# Substitutions in a minibinder against TnpV

The target is the transposon-encoded protein TnpV from Thomasclavelia cocleata.

Target sequence: MINKDNTNNKIQFEKIGDIYYPVFNDMQPSLGFYAKKRKEYLKKYYPHQYVQLLKDKQYKKRLFILNCYCEQLYQKRKEKILKRYTTISKTQLKNISTEIQMNTLNEYVYQTKEVIFDGKDFKISE

Starting binder: SELIEFFRRVLEEAREDGDGEPILKAFVDYLKEISGKPEVVEEIVDKYGPEQLLDIAEFLVESRIQ

Computed backbone of the complex, before any changes:
């Protein structure tokens, strides 16, 4: 986890699921892991689609929200699986975490369809 | 002005990180489409390079290429 002590000009909060997250609308120093992977995926494989998405002034905000959802989902899935273990080795923990991360990527990030947050739930745009 | 801001966002993404070439090509394709004069757009990009894409895009919008 990186403690980013960004220049705090104005902090707004967004609700994603049941959790409030800070949003830096005019200073977004970095996207999270899932948002970065989504951007890289679209820029490499679907650049015409990505250019069209940039018509929306809110595209980076949507990527940030998707990232927050994916991180929550990753943690929920990780917690659920780890409850099955009385003890767990470092290697087992790493393998489980990697598998959950990859599944989350394939489900929500490496997709041609846009996943849109409607203020409550994520929906596939088709 | 909204169109100019959209163009600016595209060019910022092309410079930001990673390989911007696919984004620039997609943007040029878009400019060819909206201008209706792909040969002119291609000649301008070839002559002036991608650094001039924002200026080219602004010129096309100001000329009301329709």
């Amino acid at each position: 986890m990186i403690n980013k002590d960004n220049t705090n000009n104005k902090i707004q909060f967004e609700k994603i699921g049941d959790i409030y997250y800070p949003v830096f609308n005019d200073m977004q120093p970095s996207l999270g892991f899932y948002a970065k992977k989504r951007k890289e995926y679209l820029k490499k494989y679907y650049p015409h689609q990505y250019v069209q998405l940039l018509k929306d002034k809110q595209y980076k905000k949507r990527l940030f929200i998707l990232n927050c959802y994916c991180e929550q989902l990753y943690q929920k899935r990780k917690e659920k699986i780890l409850k099955r273990y009385t003890t767990i080795s470092k290697t087992q923990l790493k393998n489980i975490s990697t598998e959950i991360q990859m599944n989350t990527l394939n489900e929500y990030v490496y997709q041609t369809k846009e996943v849109i947050f409607d203020g409550k739930d994520f929906k596939i745009s088709e | 002005s909204e169109l100019i801001e959209f163009f600016r966002r595209v060019l910022e993404e092309a410079r930001e990180d990673g390989d911007g070439e696919p984004i620039l090509k997609a943007f040029v394709d878009y400019l060819k489409e909206i201008s209706g004069k792909p040969e002119v757009v291609e000649e301008i990009v070839d002559k002036y390079g991608p650094e001039q894409l924002l200026d080219i895009a602004e010129f096309l919008v100001e000329s009301r290429i329709q």

Every structure and every effect on binding here is computed, a judgment of a predicted interface rather than a measurement.

## E to A at position 2

The binder's E2, in its first helix, makes no steady contact with the target. With A in its place, predicted binding is about the same as for the starting design. A2 makes no lasting contact either, so this side chain probably matters little. The starting design remains the best so far.

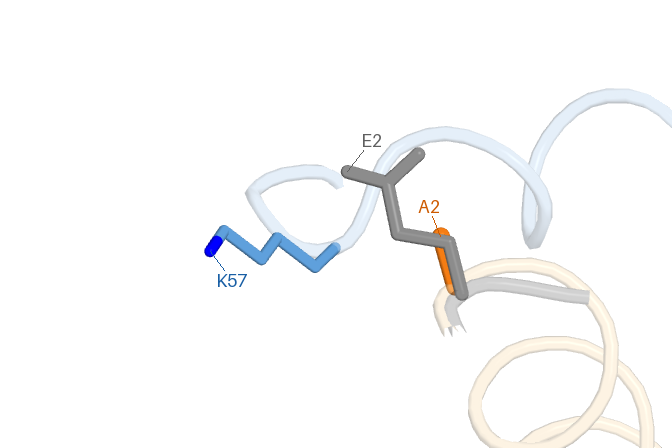
E to A at position 2 beside target K57, with the old side chain gray, the new one orange and target residues blue. These views use one predicted model apiece and draw its polar contacts as dashes; the text follows the consensus of the predictions, so the two can differ.

## E to N at position 13, D to S at position 19

The binder's E13 forms salt bridges with target K39 and K60, hydrogen-bonds to K43 and Y50, and lies against Y50 and L54. Its loop residue D19 has no steady partner. The predicted effect of the pair is strongly negative, and the candidate cannot be placed reliably on the target. Losing E13's charge and reach is a plausible cause, though neither substitution is tested alone.

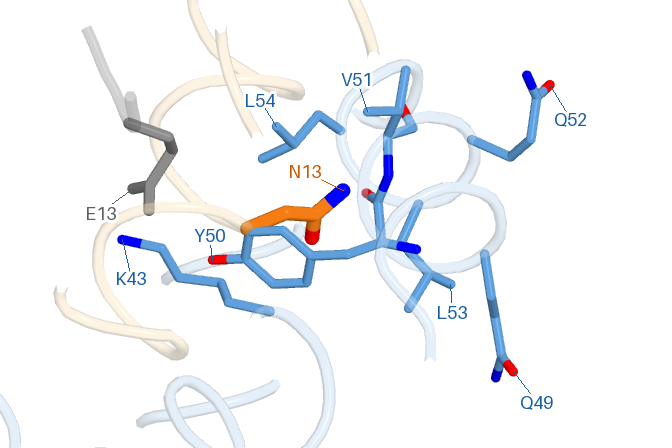
E to N at position 13, overlaid on the earlier pose, near target K43, Y50 and L54.

## A to P at position 26

A26, in the binder's second helix, nestles against target P47 and H48. Introduced here, P is a large setback for predicted binding, leaving no trustworthy arrangement of the complex. Proline lacks the backbone hydrogen needed for helical hydrogen bonding, so it probably distorts the helix where it meets the target.

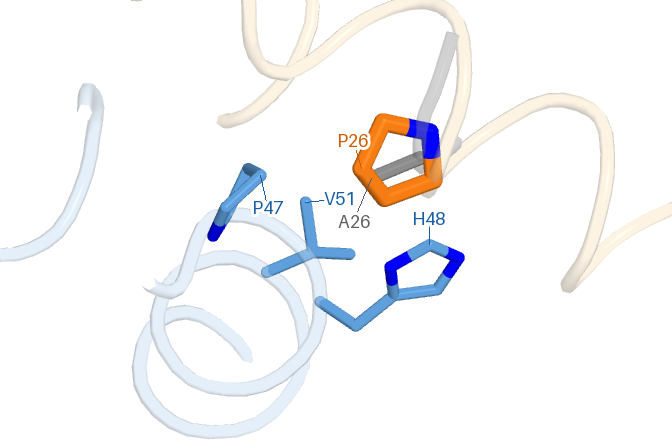
A to P at position 26, with target P47, H48 and V51.

## F to L at position 6, V to L at position 10

On the binder's first helix, F6 covers target V51, L54 and K55, while V10 meets V51 and L54. With both leucines in place, modelled binding is far weaker than for the best design so far, and the binder's position becomes uncertain. Both sites stay nonpolar, which suggests that shape matters: one side chain loses its ring and the other grows. Either could be responsible.

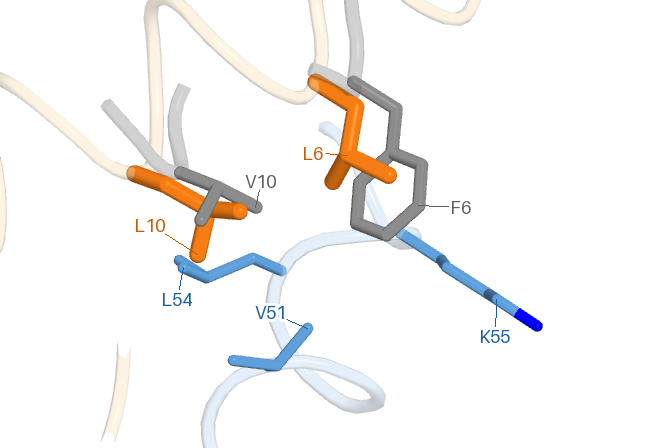
F to L at position 6 and V to L at position 10, overlaid on the earlier pose, with target V51, L54 and K55.

## F to E at position 6, D to K at position 29

The binder's F6 rests on target V51, L54 and K55, and its D29 touches and hydrogen-bonds to target H48. The computed effect of these substitutions is sharply negative, with no dependable binding geometry. E6 would put a charge against nonpolar surface, and K29 cannot accept a hydrogen bond as D does. Both are plausible costs.

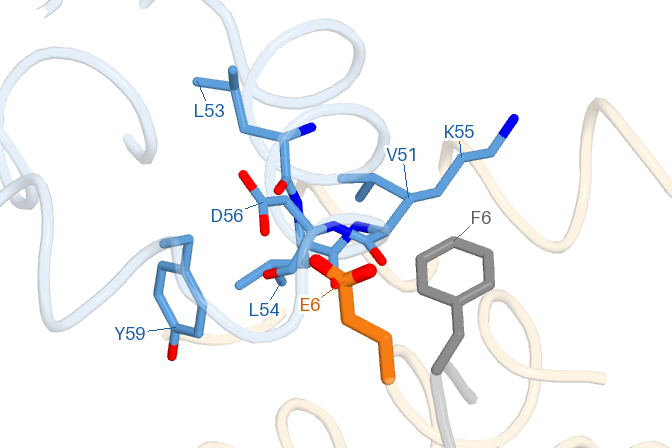
F to E at position 6, overlaid on the earlier pose, near target V51, L54 and K55.

## V to Y at position 10

The binder's compact V10 sits against target V51 and L54. Introducing Y is a major setback for predicted binding, and no credible complex emerges. The large ring probably does not fit the space that valine occupies.

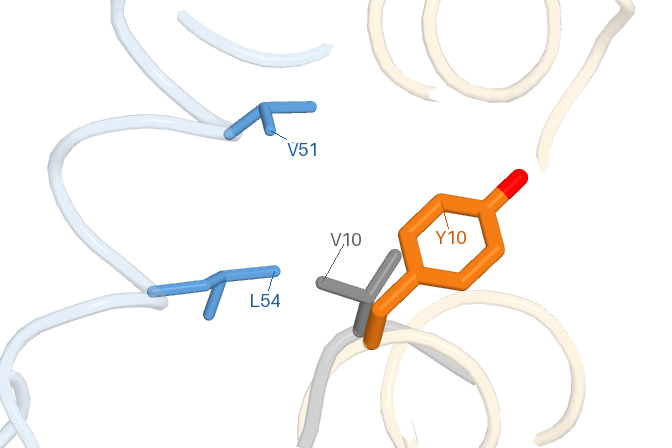
V to Y at position 10, with target V51 and L54.

## V to F at position 10, E to V at position 13

The binder's V10 touches target V51 and L54, while E13 engages K39, K43, Y50, L54 and K60. With F10 and V13 in place, binding is expected to be far weaker than for the best design so far, and the docking is unreliable. F may crowd position 10 as Y appears to, while V13 cannot form salt bridges. Their separate contributions are unknown.

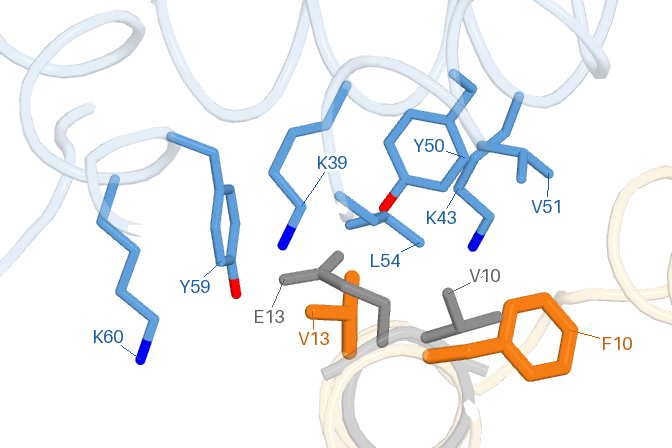
V to F at position 10 and E to V at position 13, near target K39, Y50, V51, L54 and K60.

## I to W at position 23

I23, in the binder's second helix, leans on target K43, P47 and Y50. The predicted effect of W is strongly negative, leaving the binder without a well-defined position. Although tryptophan is also hydrophobic, its double ring is probably too bulky for this site.

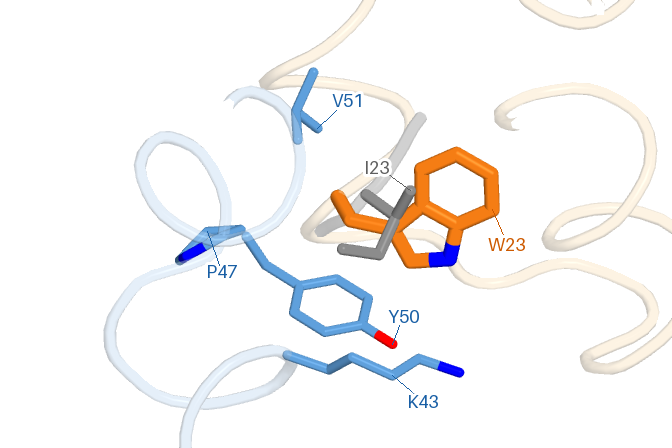
I to W at position 23, overlaid on the earlier pose, with target K43, P47, Y50 and V51.

## E to M at position 16, D to N at position 29

The binder's loop residue E16 forms salt bridges with target K39 and K60, and its D29 hydrogen-bonds to target H48. Introduced together, these substitutions are a large setback for modelled binding, and the complex becomes uncertain. Each removes a negative charge facing a lysine-rich target, which may explain the loss, but neither can be singled out.

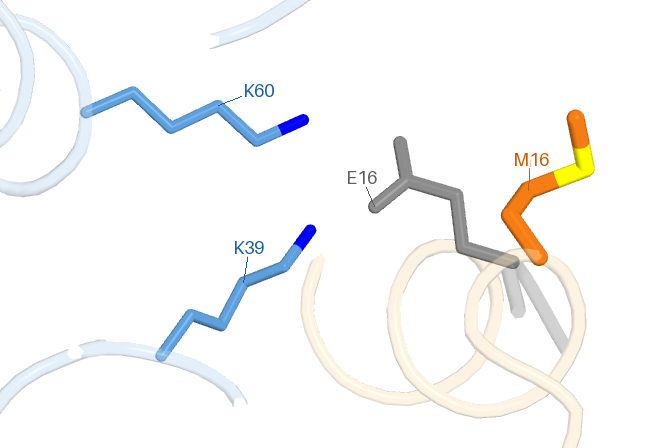
E to M at position 16, overlaid on the earlier pose, with target K39 and K60.

## Y to S at position 30

Y30, in the binder's second helix, lies against target K55. With S in place, predicted binding is far weaker than for the best design so far, and no convincing fit is found. Serine is probably too short to reach the lysine or offer much in place of the ring.

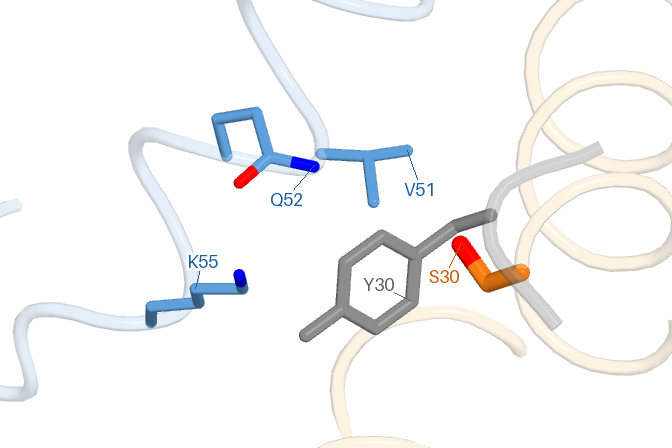
Y to S at position 30, with target V51, Q52 and K55.

## F to A at position 7

F7, in the binder's first helix, has no steady contact with the target. The predicted effect of A on binding is positive, and this candidate becomes the best design so far, so A7 is carried forward.

A7 does not touch the target either. Elsewhere, the binder's A26 gains contact with target V51, V10 loses V51 and L54, and I23 loses Y50. These contacts do not explain the gain, though removing a large ring may let the binder's helices settle differently.

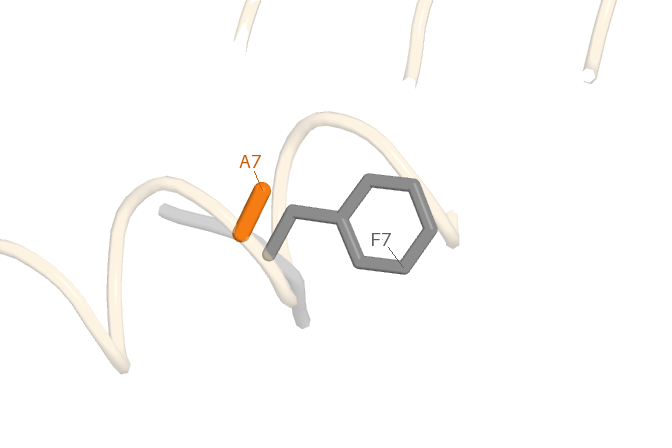
F to A at position 7, with no target residue close enough to be drawn.

## Y to E at position 30, E to D at position 51

In the best design so far, Y30 only grazes target Q52 and K55, and the binder's loop residue E51 has no steady partner. Introduced into this binder, the pair is a neutral change for predicted binding and is not kept. E30 hydrogen-bonds to target Q52 and lies along K55, forming a salt bridge, while D51 makes no lasting contact. The new bonds may only offset the cost of removing polar groups from water.

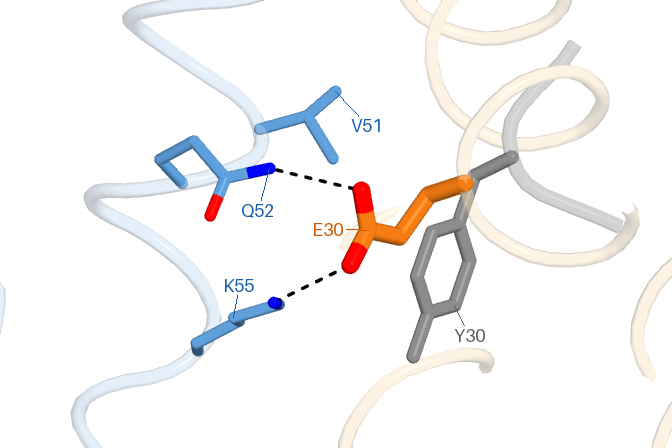
Y to E at position 30, with target V51, Q52 and K55.

## Y to H at position 48

The binder's Y48, in its third helix, has no regular contact with the target. With H in place, computed binding is about the same as for the best design so far, which stays unchanged. The histidine also finds no partner, consistent with a position outside the interface.

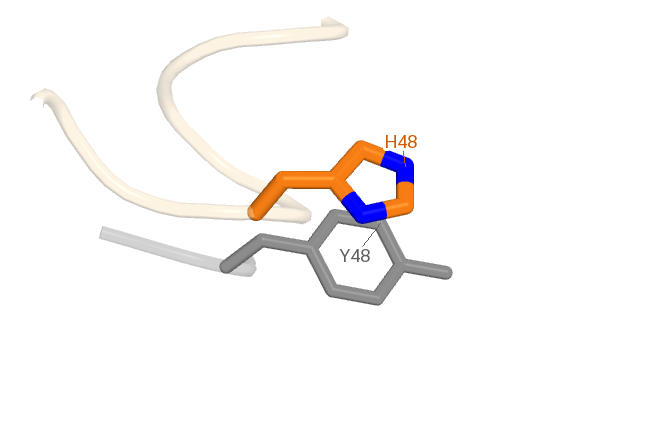
Y to H at binder position 48, with no target residue close enough to be drawn.

## Y to E at position 30, E to A at position 39

The binder's Y30 brushes target Q52 and K55, while its E39, in the third helix, makes no steady contact. The predicted effect is neutral, and neither substitution is kept. E30 again bonds to target Q52 and K55, and A39 has no partner. The binder's R9 and E13 also gain target Y59, and V10 regains L54. Extra contacts evidently need not improve the prediction.

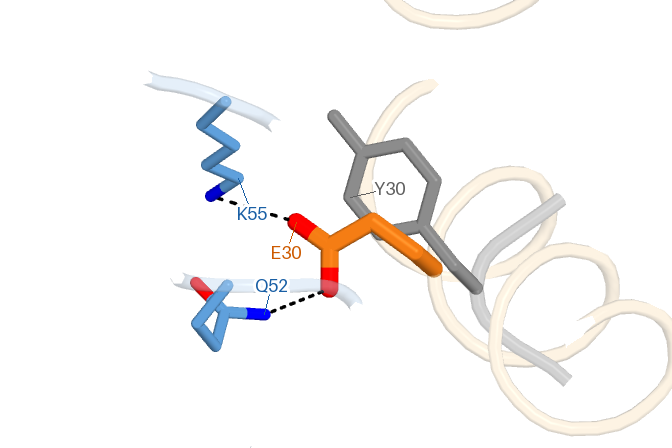
Y to E at position 30, with target Q52 and K55.

## E to R at position 16, D to N at position 29

The binder's E16 pairs with target K39 and K60, and its D29 hydrogen-bonds to target H48. Together, R16 and N29 are a major setback for predicted binding, with no reliable placement on the target. Arginine would face lysines of like charge. However, N29 is shared with the earlier M16 candidate and could account for both losses.

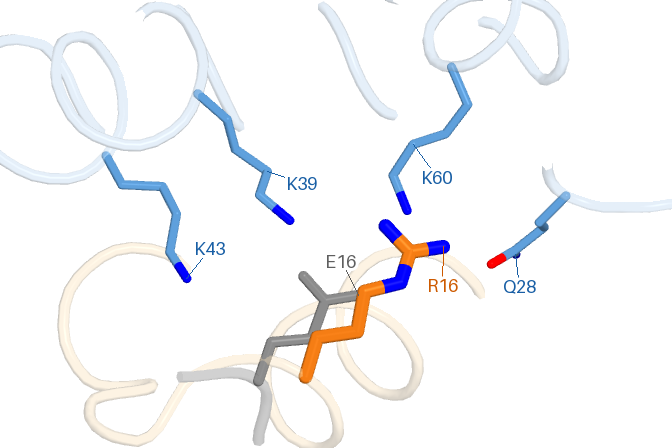
E to R at position 16, overlaid on the earlier pose, near target K39, K43 and K60.

## F to Y at position 27, Y to M at position 30

On the binder's second helix, F27 lightly touches target V51, and Y30 skims Q52 and K55. With both substitutions in place, modelled binding is far weaker than for the best design so far, and the complex is poorly defined. Such faint contacts hardly explain this. The added hydroxyl at 27 might disturb the binder's own packing, or M30 might suit its polar neighbors poorly.

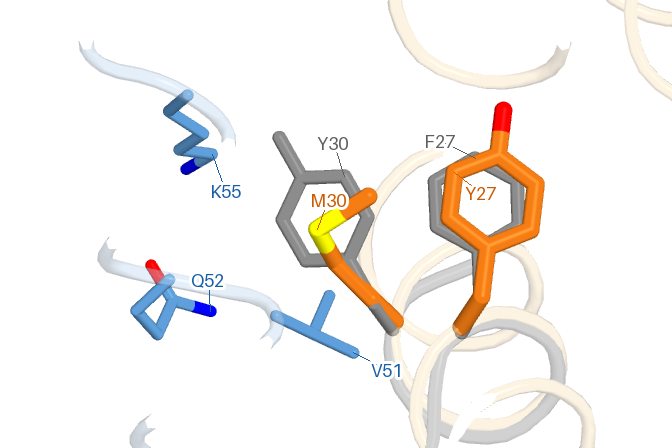
F to Y at position 27 and Y to M at position 30, with target V51, Q52 and K55.

## I to M at position 23

The binder's I23 now rests against target K43, P47 and V51. The computed effect of M is strongly negative, and no dependable complex results. Methionine is similar in volume but longer, unbranched and more flexible, so this site seems to demand a particular shape as well as nonpolar character.

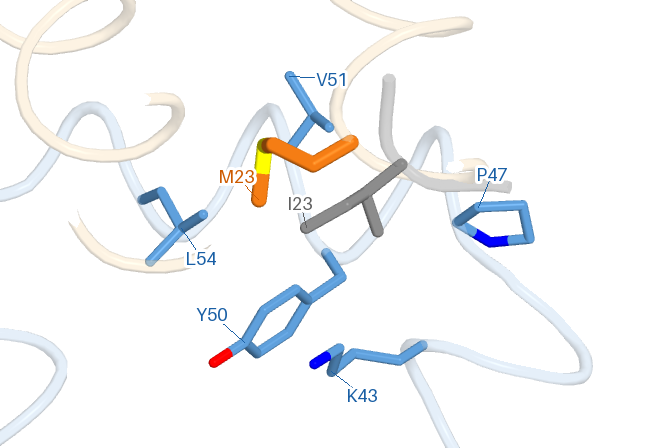
I to M at position 23, overlaid on the earlier pose, near target K43, P47, Y50 and V51.

## R to Y at position 9, D to L at position 29

The binder's R9 hydrogen-bonds to the backbone of target L54 and K55, and its D29 to target H48. Introduced together, Y9 and L29 are a large setback for predicted binding, leaving the binder's location in doubt. Tyrosine cannot reproduce arginine's spread of hydrogen-bond donors, and leucine's side chain cannot hydrogen-bond at all. Either loss may matter.

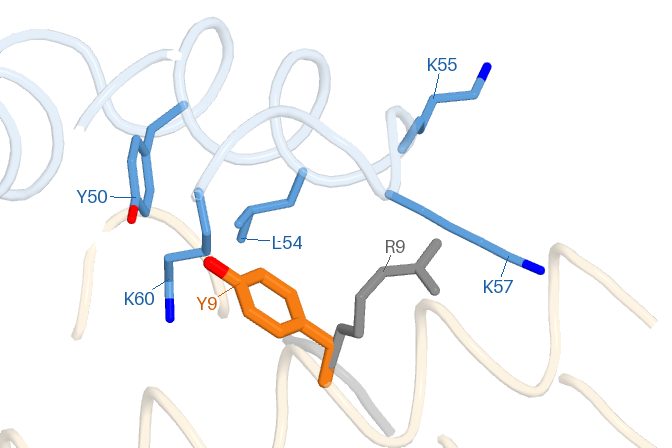
R to Y at position 9, overlaid on the earlier pose, near target L54, K55 and K57.

## I to L at position 23, Y to E at position 30

The binder's I23 contacts target K43, P47 and V51, while Y30 just reaches Q52 and K55. With L23 and E30 in place, predicted binding is far stronger than for the best design so far, and both are kept.

L23 now sits against target Y50, V51 and L54. E30 touches V51, hydrogen-bonds to Q52 and forms a salt bridge with K55. The binder's R9 and E13 gain target Y59 and V10 regains L54, while E13 and E16 lose K60 and A26 loses V51.

Leucine branches farther from the backbone than isoleucine, which may suit this nonpolar patch. Since both earlier candidates containing E30 are neutral, L23 is the likelier driver, but it is never tested alone and may depend on E30.

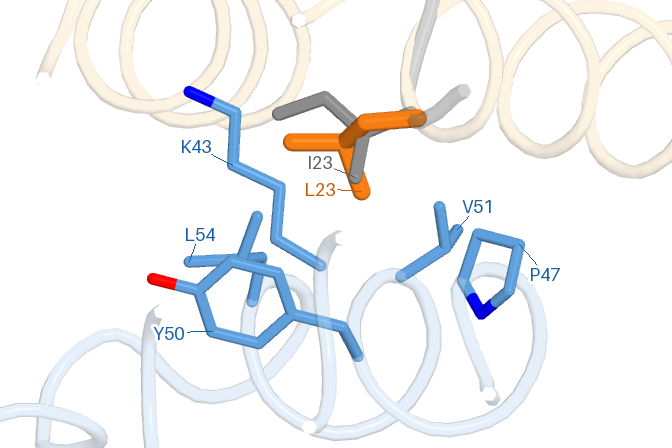
I to L at position 23, with target K43, P47, Y50, V51 and L54.

## What this target wants from a binder

The best design overall carries A7, L23 and E30. Its predicted binding is far stronger than the starting design's, and its interface is modelled with confidence.

Final binder: SELIEFARRVLEEAREDGDGEPLLKAFVDELKEISGKPEVVEEIVDKYGPEQLLDIAEFLVESRIQ

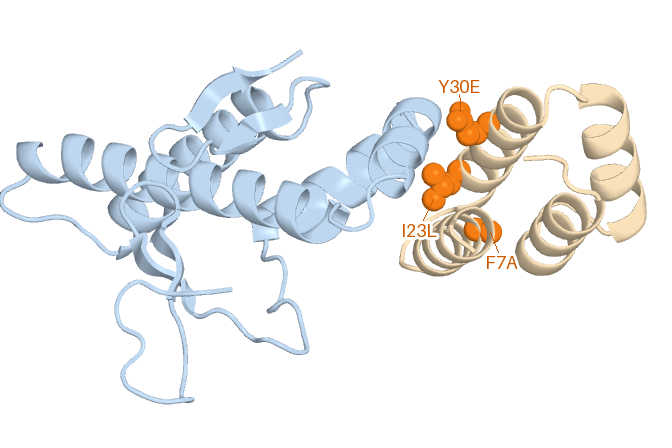
The whole final complex, with the target pale blue, the binder pale orange and side chains that differ from the start as orange spheres.

The predictions favor closely fitted nonpolar side chains over the target's P47, Y50, V51, L54 and the stem of K55. The binder supplies an aromatic F6, a compact V10, P22, a branched L23 and a small A26. Away from direct contact, A is favored over F at binder position 7.

Around this patch, the favored design has acidic side chains: E13 and E16 toward target K39, D29 toward H48, and E30 toward Q52 and K55. Its E13 also hydrogen-bonds to target Y50 and Y59, and R9 to the backbone of L54 and K55. Support for positions 6, 9, 13, 16 and 29 comes from contacts and paired substitutions, so their individual importance is less certain.

The predictions disfavor a large ring at binder position 10, W or M at 23, P at 26 and S at 30, along with the tested pairs that remove acids at 13, 16 or 29. The substitutions tried at binder positions 2, 39, 48 and 51 appear to matter little.